Engineer: A tryptophan on a strand, with valine and leucine side chains nearby, marks this site on the abasic site processing protein from Gemmatimonadota. The binder is a nanobody.

Target sequence: MCGRYTLTAPEGALVEAFDVPSLTFDLQPRYNIAPGQPCPVVGEDREGRRIGLLEWGLLPAWKDEPKGPFINARAESVATKASFRDAFRRRRCLIPADGFYEWKTEDGKKRPYWLHPSDEGLLSFAGIWESWSRPGQEPRHGFAILTTDANAEVSQIHDRMPVIVEAGDRDAWLSRTSEAGALQRLTRPAPAGTLRLRPVSARVNRPSEDGPELLEPVADD

Starting nanobody: DVQLVESGGGLVQAGGSLRLSCAASGFTFDDNLMYWGRQAPGKGREWVSGINFAGDSSAYASSVKGRFTISRDNAKNTLYLQMNNLKPEDTALYYCARLELNPFRGYIKLYWGQGTQVTVSS

Modelled complex:
Amino acid sequence: MCGRYTLTAPEGALVEAFDVPSLTFDLQPRYNIAPGQPCPVVGEDREGRRIGLLEWGLLPAWKDEPKGPFINARAESVATKASFRDAFRRRRCLIPADGFYEWKTEDGKKRPYWLHPSDEGLLSFAGIWESWSRPGQEPRHGFAILTTDANAEVSQIHDRMPVIVEAGDRDAWLSRTSEAGALQRLTRPAPAGTLRLRPVSARVNRPSEDGPELLEPVADD
Amino acid sequence: DVQLVESGGGLVQAGGSLRLSCAASGFTFDDNLMYWGRQAPGKGREWVSGINFAGDSSAYASSVKGRFTISRDNAKNTLYLQMNNLKPEDTALYYCARLELNPFRGYIKLYWGQGTQVTVSS
Repeated sequence: MCGRYTLTAPEGALVEAFDVPSLTFDLQPRYNIAPGQPCPVVGEDREGRRIGLLEWGLLPAWKDEPKGPFINARAESVATKASFRDAFRRRRCLIPADGFYEWKTEDGKKRPYWLHPSDEGLLSFAGIWESWSRPGQEPRHGFAILTTDANAEVSQIHDRMPVIVEAGDRDAWLSRTSEAGALQRLTRPAPAGTLRLRPVSARVNRPSEDGPELLEPVADD
Repeated sequence: DVQLVESGGGLVQAGGSLRLSCAASGFTFDDNLMYWGRQAPGKGREWVSGINFAGDSSAYASSVKGRFTISRDNAKNTLYLQMNNLKPEDTALYYCARLELNPFRGYIKLYWGQGTQVTVSS
């Protein structure tokens, strides 16, 4: 569903926007973030808010043979589905982004679009994270992005969109004390007009492509 | 200080049952992943079972599946291992463990109890 996004913002923008301390990893602009890759993720615990690198792909904890990894979780069922409900209650996170890609299917052909904020600011996707660990193996730390019904502009190209958490709601999303009903209200589709669509080159289809030219607009055909 | 104190071990005949307890203090129990491990004489430590924060999802090593049941009581800060149909191969020092994982801070810390001895005679 949501399977590609961008994060090109500098460290200072992330530190300021998400109220996190300095990064403990090197941050480079990324124009084609894909599943399985390490990604900046914002989380909160009793000692405060932090940003770290987690793999895009959630593995449910404490399974002998884990299902997944899951890159998305549907907001409509996340609170009750066995793979996600504990993470939804206890391990919510925010995924910084400045846009994401979706493909419009027309007559069996897929055209990529870059969806980005109308105000050219940062997005934060609602996410959940999990650690999968067994003695004698390296732990894996992964996240899934929550999805919801597409809003007006996204529905022009796809029927689902990532849950976008507004800046004023980020504290409530991360707080361990938020009630389930309050959390559910934060998973609604972003209001119409939140995003603009930009047709982009099919080069983005190859995950090994990564450069600012991927965001250059292309002519509608 | 983090403390994990195991109890309930002892000598039991094959086919018998024991229930192990682990009393926890010095941390917020219901925010932690918990597991049981064991170490038989002359062998390395073996993972036995683990349980999630809420106690509603658990996993077992293949050697104990169907015979052992892990549970937790978050109100009492206590982890349990019910061991049924015990075999001589189950003879080991059994450890309670707390796994502190923090991918946002870049560290993992494992805390162990002292252990409780289980001896299964034939």

Analyst: All structures and binding outcomes here are computed, reflecting predicted interface quality with no experiment behind them. Numbering is sequential along each chain, with no antibody scheme. Mutations are always in the binder, and the residues they touch are the target's.

Engineer: Take F53R, S57W and F104L. In CDR2, F53 rests against D86 and R90, while S57 has no regular partner. In CDR3, F104 lies against V41, V42, G43, R50, L54 and W129. What is the expected outcome?

Analyst: Probably diminished binding, so the start remains the baseline. The variant has no reliable bound position. Arginine near target R90 may be repelled, and leucine may cover less surface than the ring, but the effects can't be separated.

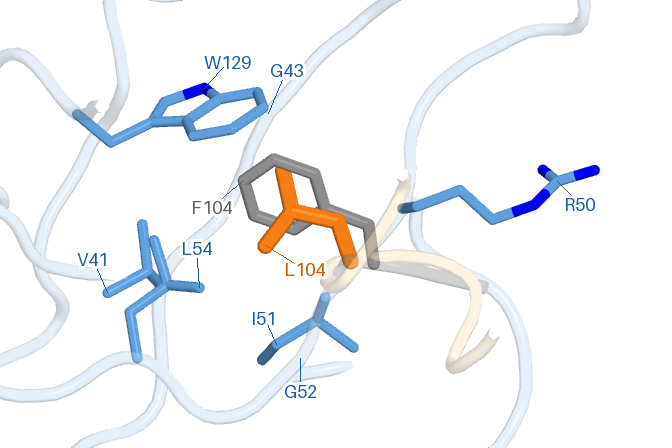
F104L is shown with the old side chain gray, the new one orange, and target residues including V41, L54 and W129 blue. Throughout, dashed lines are the polar contacts of just the one model drawn; the text follows the consensus of the predictions, so the two can differ.

Engineer: D30 in CDR1 grazes R90, and N52 in CDR2 grazes W62 and D86. Should I expect D30E with N52L to leave binding intact, or change it?

Analyst: Expect a change for the worse. The variant's placement is uncertain, and those faint original contacts don't explain why.

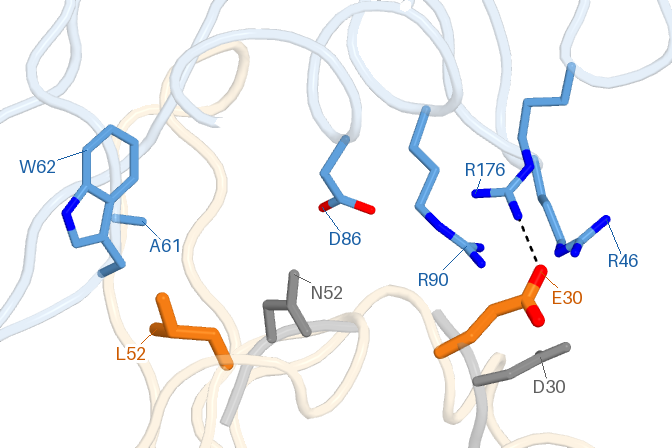
N52L and D30E appear with target W62, D86 and R90.

Engineer: D31 in CDR1 forms salt bridges with R46, R90 and R176. Which direction does binding move with D31N, plus S57K and F104S at the positions already described?

Analyst: Downward, in the prediction, with no dependable pose. Neutralizing an acid among arginines and replacing a broadly packed ring with serine are both plausible costs.

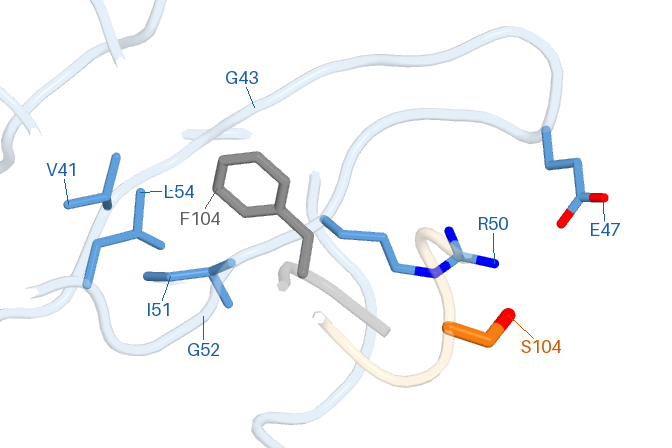
F104S is laid onto the earlier pose beside target V41, G43 and L54.

Engineer: S58 in CDR2 brushes W62, and L101 in CDR3 sits against S131. Is S58F with L101V a gain, a loss or neutral?

Analyst: A predicted gain, and the new baseline. F58 still only brushes W62, and V101 still meets S131. Binder D31 loses its bridge to R46, and F104 its contact with R50, so the contacts don't account for the improvement.

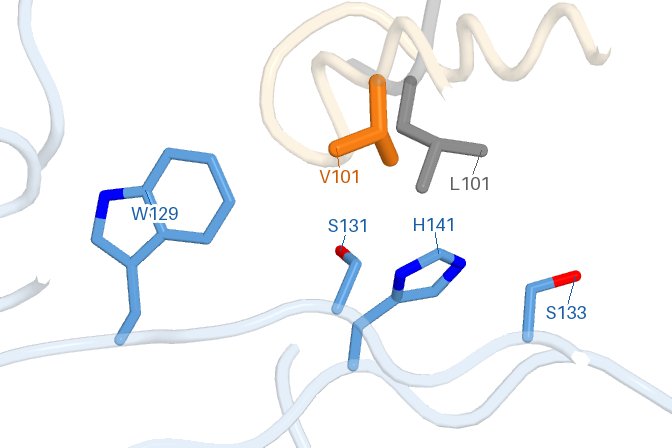
L101V appears with target W129, S131 and H141.

Engineer: F53 now lies against D86, R90 and R91, with a backbone hydrogen bond to D86. Is binding diminished in the F53Y variant?

Analyst: Yes, predicted binding is diminished. Tyrosine keeps the packing with D86 and R91 and hydrogen-bonds to R91, but loses the R90 contact and the bond to D86. Binder D30 gains a backbone hydrogen bond to R90. Accommodating the hydroxyl may cost more than the new bonds return.

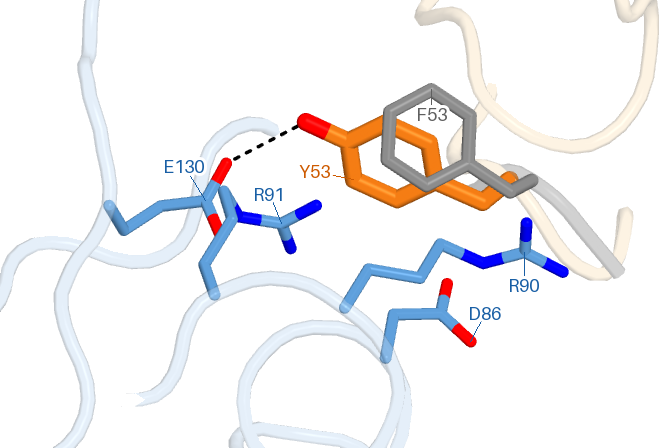
F53Y appears with target D86, R90 and R91.

Engineer: In CDR2, I51 grazes W62, D56 forms a salt bridge with R85, and A59 leans on K63. What is the expected outcome of I51L, D56K and A59M?

Analyst: Probably greatly diminished binding. No convincing pose emerges. Lysine would turn the attraction to target R85 into repulsion, though the other mutations may contribute.

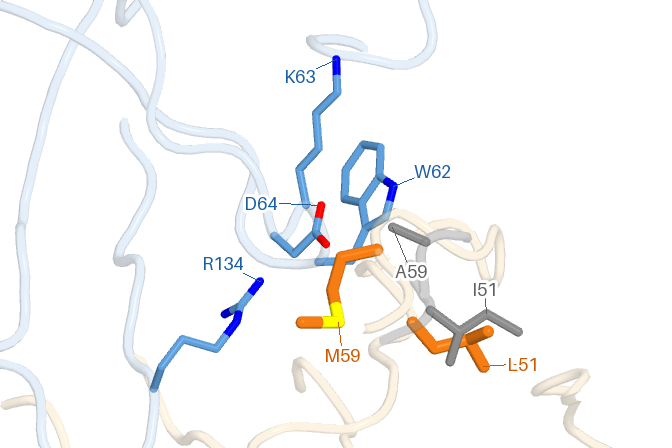
A59M and I51L are laid onto the earlier pose near target W62, K63 and R134.

Engineer: D30 skims R90, D56 pairs with R85, and P103 in CDR3 nestles against L54, W129 and H141. Should I expect D30E, D56M and P103Y to leave binding intact, or change it?

Analyst: Expect a large change for the worse, with the bound arrangement unresolved. Tyrosine may not fit the proline's niche, the loop may lose rigidity, and methionine cannot keep the salt bridge.

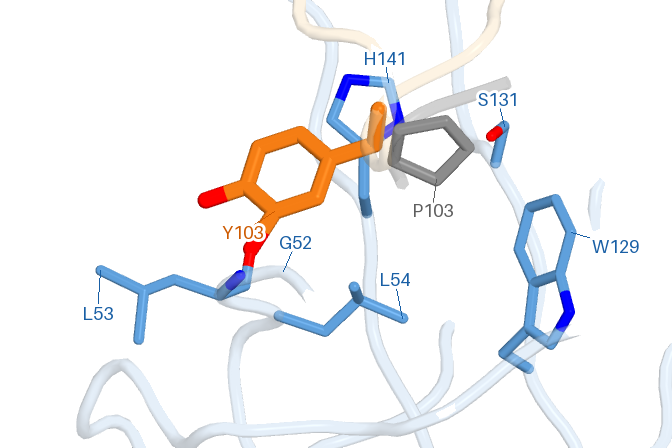
P103Y appears with target L54, W129 and H141.

Engineer: Which direction does binding move with D30Y and G50Y? D30 has that light contact with R90, and G50 in CDR2 just reaches W62.

Analyst: Steeply downward, as modelled. The binder can't be placed reliably. A ring where glycine had no side chain could cause crowding, but G50Y isn't tested alone.

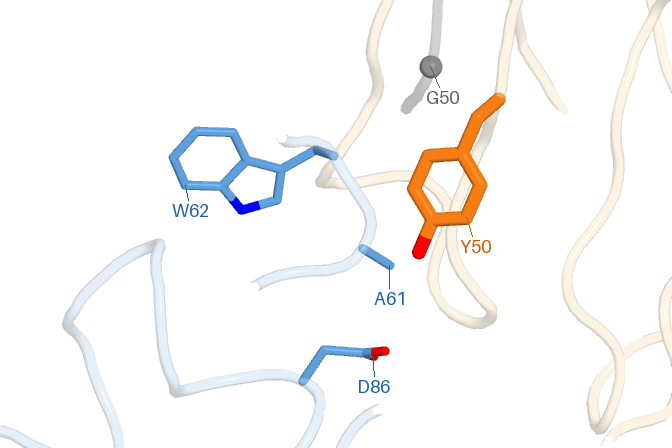
G50Y appears with target A61, W62 and D86.

Engineer: Label D30E, D56T and S57G as gain, loss or neutral. In the baseline, D30 skims R90, D56 bridges to R85, and S57 rests on W62.

Analyst: A computed gain, and all three join the baseline. The pose shifts. E30 lies along R90 and forms a salt bridge with it, T56 grazes P60, and G57 grazes A61 and W62. Binder T28 and Y35 gain hydrogen bonds to R46 and S133 respectively, and F53 reaches W129. The R85 bridge goes, as do D31's bridge to R90, L33's contact with A61 and W47's with D64. D30E also appears in two losing variants, so any benefit from its longer reach may depend on the accompanying mutations.

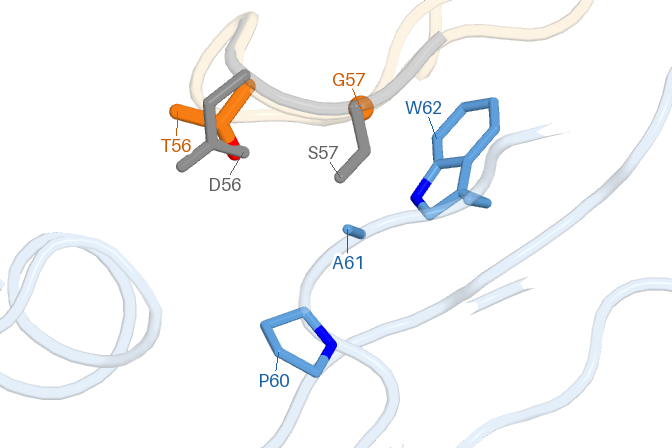
S57G and D56T appear near target P60, A61 and W62, with the old binder laid onto the new pose.

Engineer: V101 now touches P139 and H141, while F104 covers V41, V42, G43, L54 and W129. Is binding diminished with V101Q and F104E?

Analyst: Yes, severely in the prediction, and no trustworthy pose remains. Both put polar groups at nonpolar contacts, and burying glutamate's charge would likely be expensive.

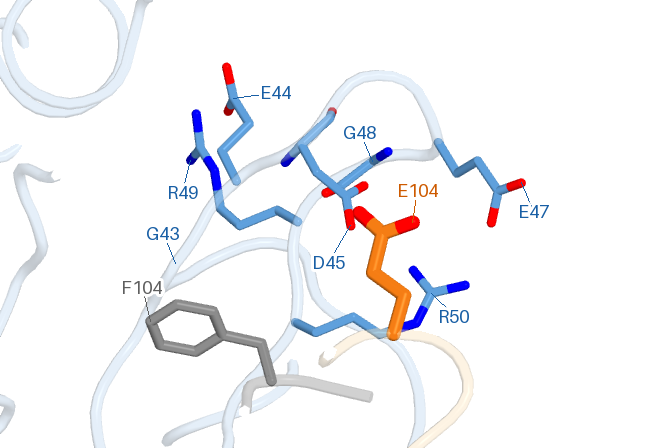
F104E is laid onto the earlier pose near target G43, D45, E47 and R50.

Engineer: E30 pairs with R90. R105 in CDR3 bridges to D45 and E47, hydrogen-bonds to the E47 backbone, and lies against E47 and the like-charged R50. What is the expected outcome of E30R with R105N?

Analyst: Probably diminished binding. R30 still touches R90, now positive against positive, and N105 has no lasting contact. Binder T28 loses its bond to R46. New packing of A59 with W132 and F104 with R50 apparently doesn't compensate for the lost charge pairs.

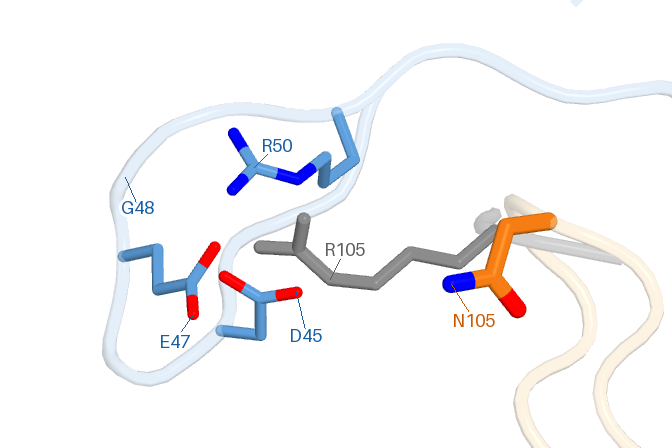
R105N appears with target D45, E47 and R50.

Engineer: Consider E30K, Y35T and F53M. E30 has its R90 bridge, Y35 in CDR1 bonds to S133 and rests on P135, and F53 meets R91, W129 and S131. Should I expect binding to stay intact, or change?

Analyst: Expect it to change greatly, for the worse. Without a credible pose, I can only suspect the reversed charge and the removal of two aromatic rings.

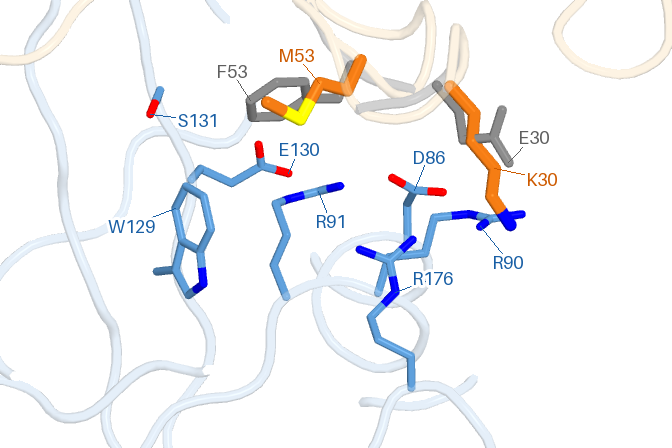
F53M and E30K are laid onto the earlier pose beside target R90, R91 and W129.

Engineer: Which direction does binding move with T28K and F53T? T28 in CDR1 hydrogen-bonds to R46, and F53 has the same three partners.

Analyst: Sharply downward, by prediction, with the placement uncertain. Lysine may be repelled by target R46, and threonine is probably too small to replace the ring.

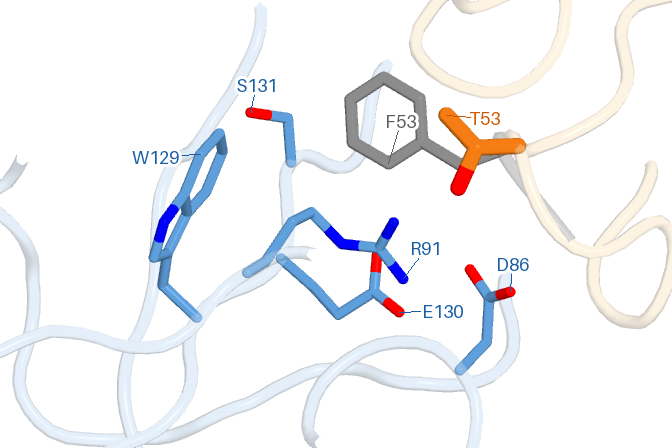
F53T is laid onto the earlier pose near target R91, W129 and S131.

Engineer: F58 shares a backbone-to-backbone hydrogen bond with W62, and V101 sits against P139 and H141. Is F58T with V101I a gain, a loss or neutral?

Analyst: A predicted loss. T58 only skims W62 and D64, while I101 keeps both partners. The missing backbone bond may matter, though isoleucine's extra bulk can't be excluded.

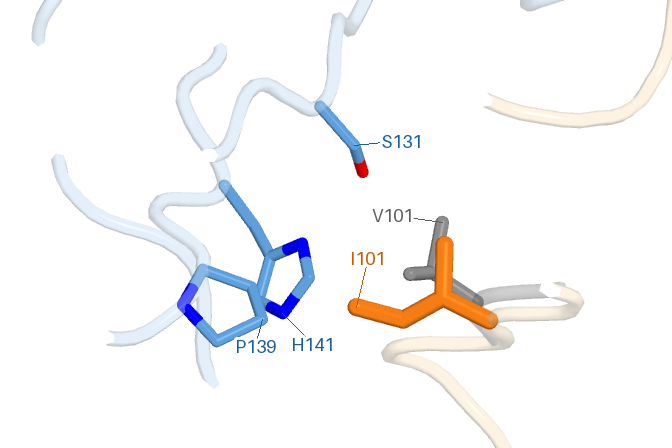
V101I appears with target S131, P139 and H141.

Engineer: I108 in CDR3 rests on P139. Is binding diminished in the I108S variant?

Analyst: No, it is predicted to be enhanced, and this becomes the baseline. Serine hardly reaches P139. Binder T28 loses its bond to R46, and R105 loses its packing and backbone hydrogen bond with E47. The gain belongs to this one mutation, but the contacts don't explain it.

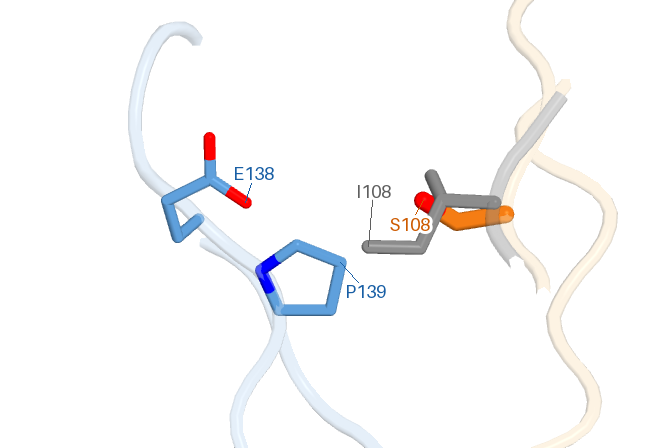
I108S appears with target E138 and P139.

Engineer: N52 now lies against W132, and F104 still covers V41, V42, G43, L54 and W129. What is the expected outcome of N52Q with F104I?

Analyst: Probably much diminished binding. Q52 keeps W132 and adds a hydrogen bond to the S131 backbone. I104 keeps L54 and W129 but trades V41, V42 and G43 for target R50 and I51. Binder R105 regains packing with E47, while Y35 loses its bond to S133, F58 its contact with K63, and P103 its contact with L54. Branched isoleucine may fit the patch less well than a flat ring, although N52Q could share responsibility.

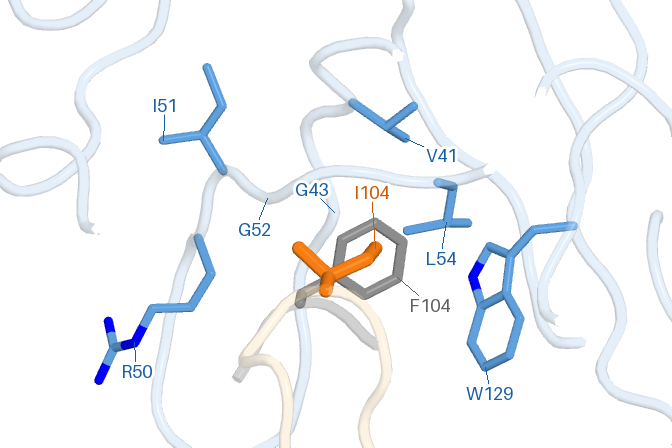
F104I appears with target V41, G43, R50, I51, L54 and W129.

Engineer: Which design comes out best overall?

Analyst: The one carrying D30E, D56T, S57G, S58F, L101V and I108S. It is predicted to be far better than the start, with a confidently modelled interface.

Final sequence: DVQLVESGGGLVQAGGSLRLSCAASGFTFEDNLMYWGRQAPGKGREWVSGINFAGTGFAYASSVKGRFTISRDNAKNTLYLQMNNLKPEDTALYYCARLEVNPFRGYSKLYWGQGTQVTVSS

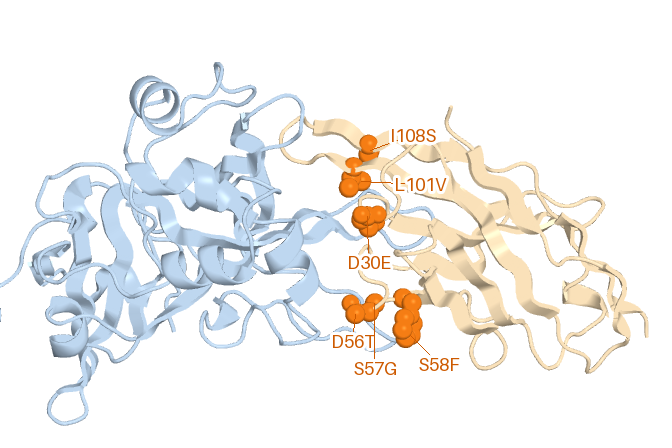
The final complex shows the target pale blue and the binder pale orange, with side chains that differ from the start as orange spheres.

Engineer: What does this target want from a binder?

Analyst: The predictions favor a nonpolar CDR3 core around target W129 and L54: compact proline at 103 and phenylalanine at 104, with valine at 101 against P139 and H141. At binder 53, phenylalanine is preferred even to tyrosine. Binder L33 and N52 cover target W132, while Y35 and W47 cover P135.

Around that core, they favor complementary charges: acids at 30 and 31 for target R90 and R176, and arginine at 105 for E47, with N102 hydrogen-bonding to D45. They also favor threonine, glycine and phenylalanine at 56 to 58, none tested alone, and serine over isoleucine at 108.

The predictions discourage positive charge at 30 and replacing the rings at 53, 103 or 104, though most of that evidence comes from combined mutations. Extra contacts alone are a poor guide, since some variants add hydrogen bonds and fare worse, while others shed contacts and improve.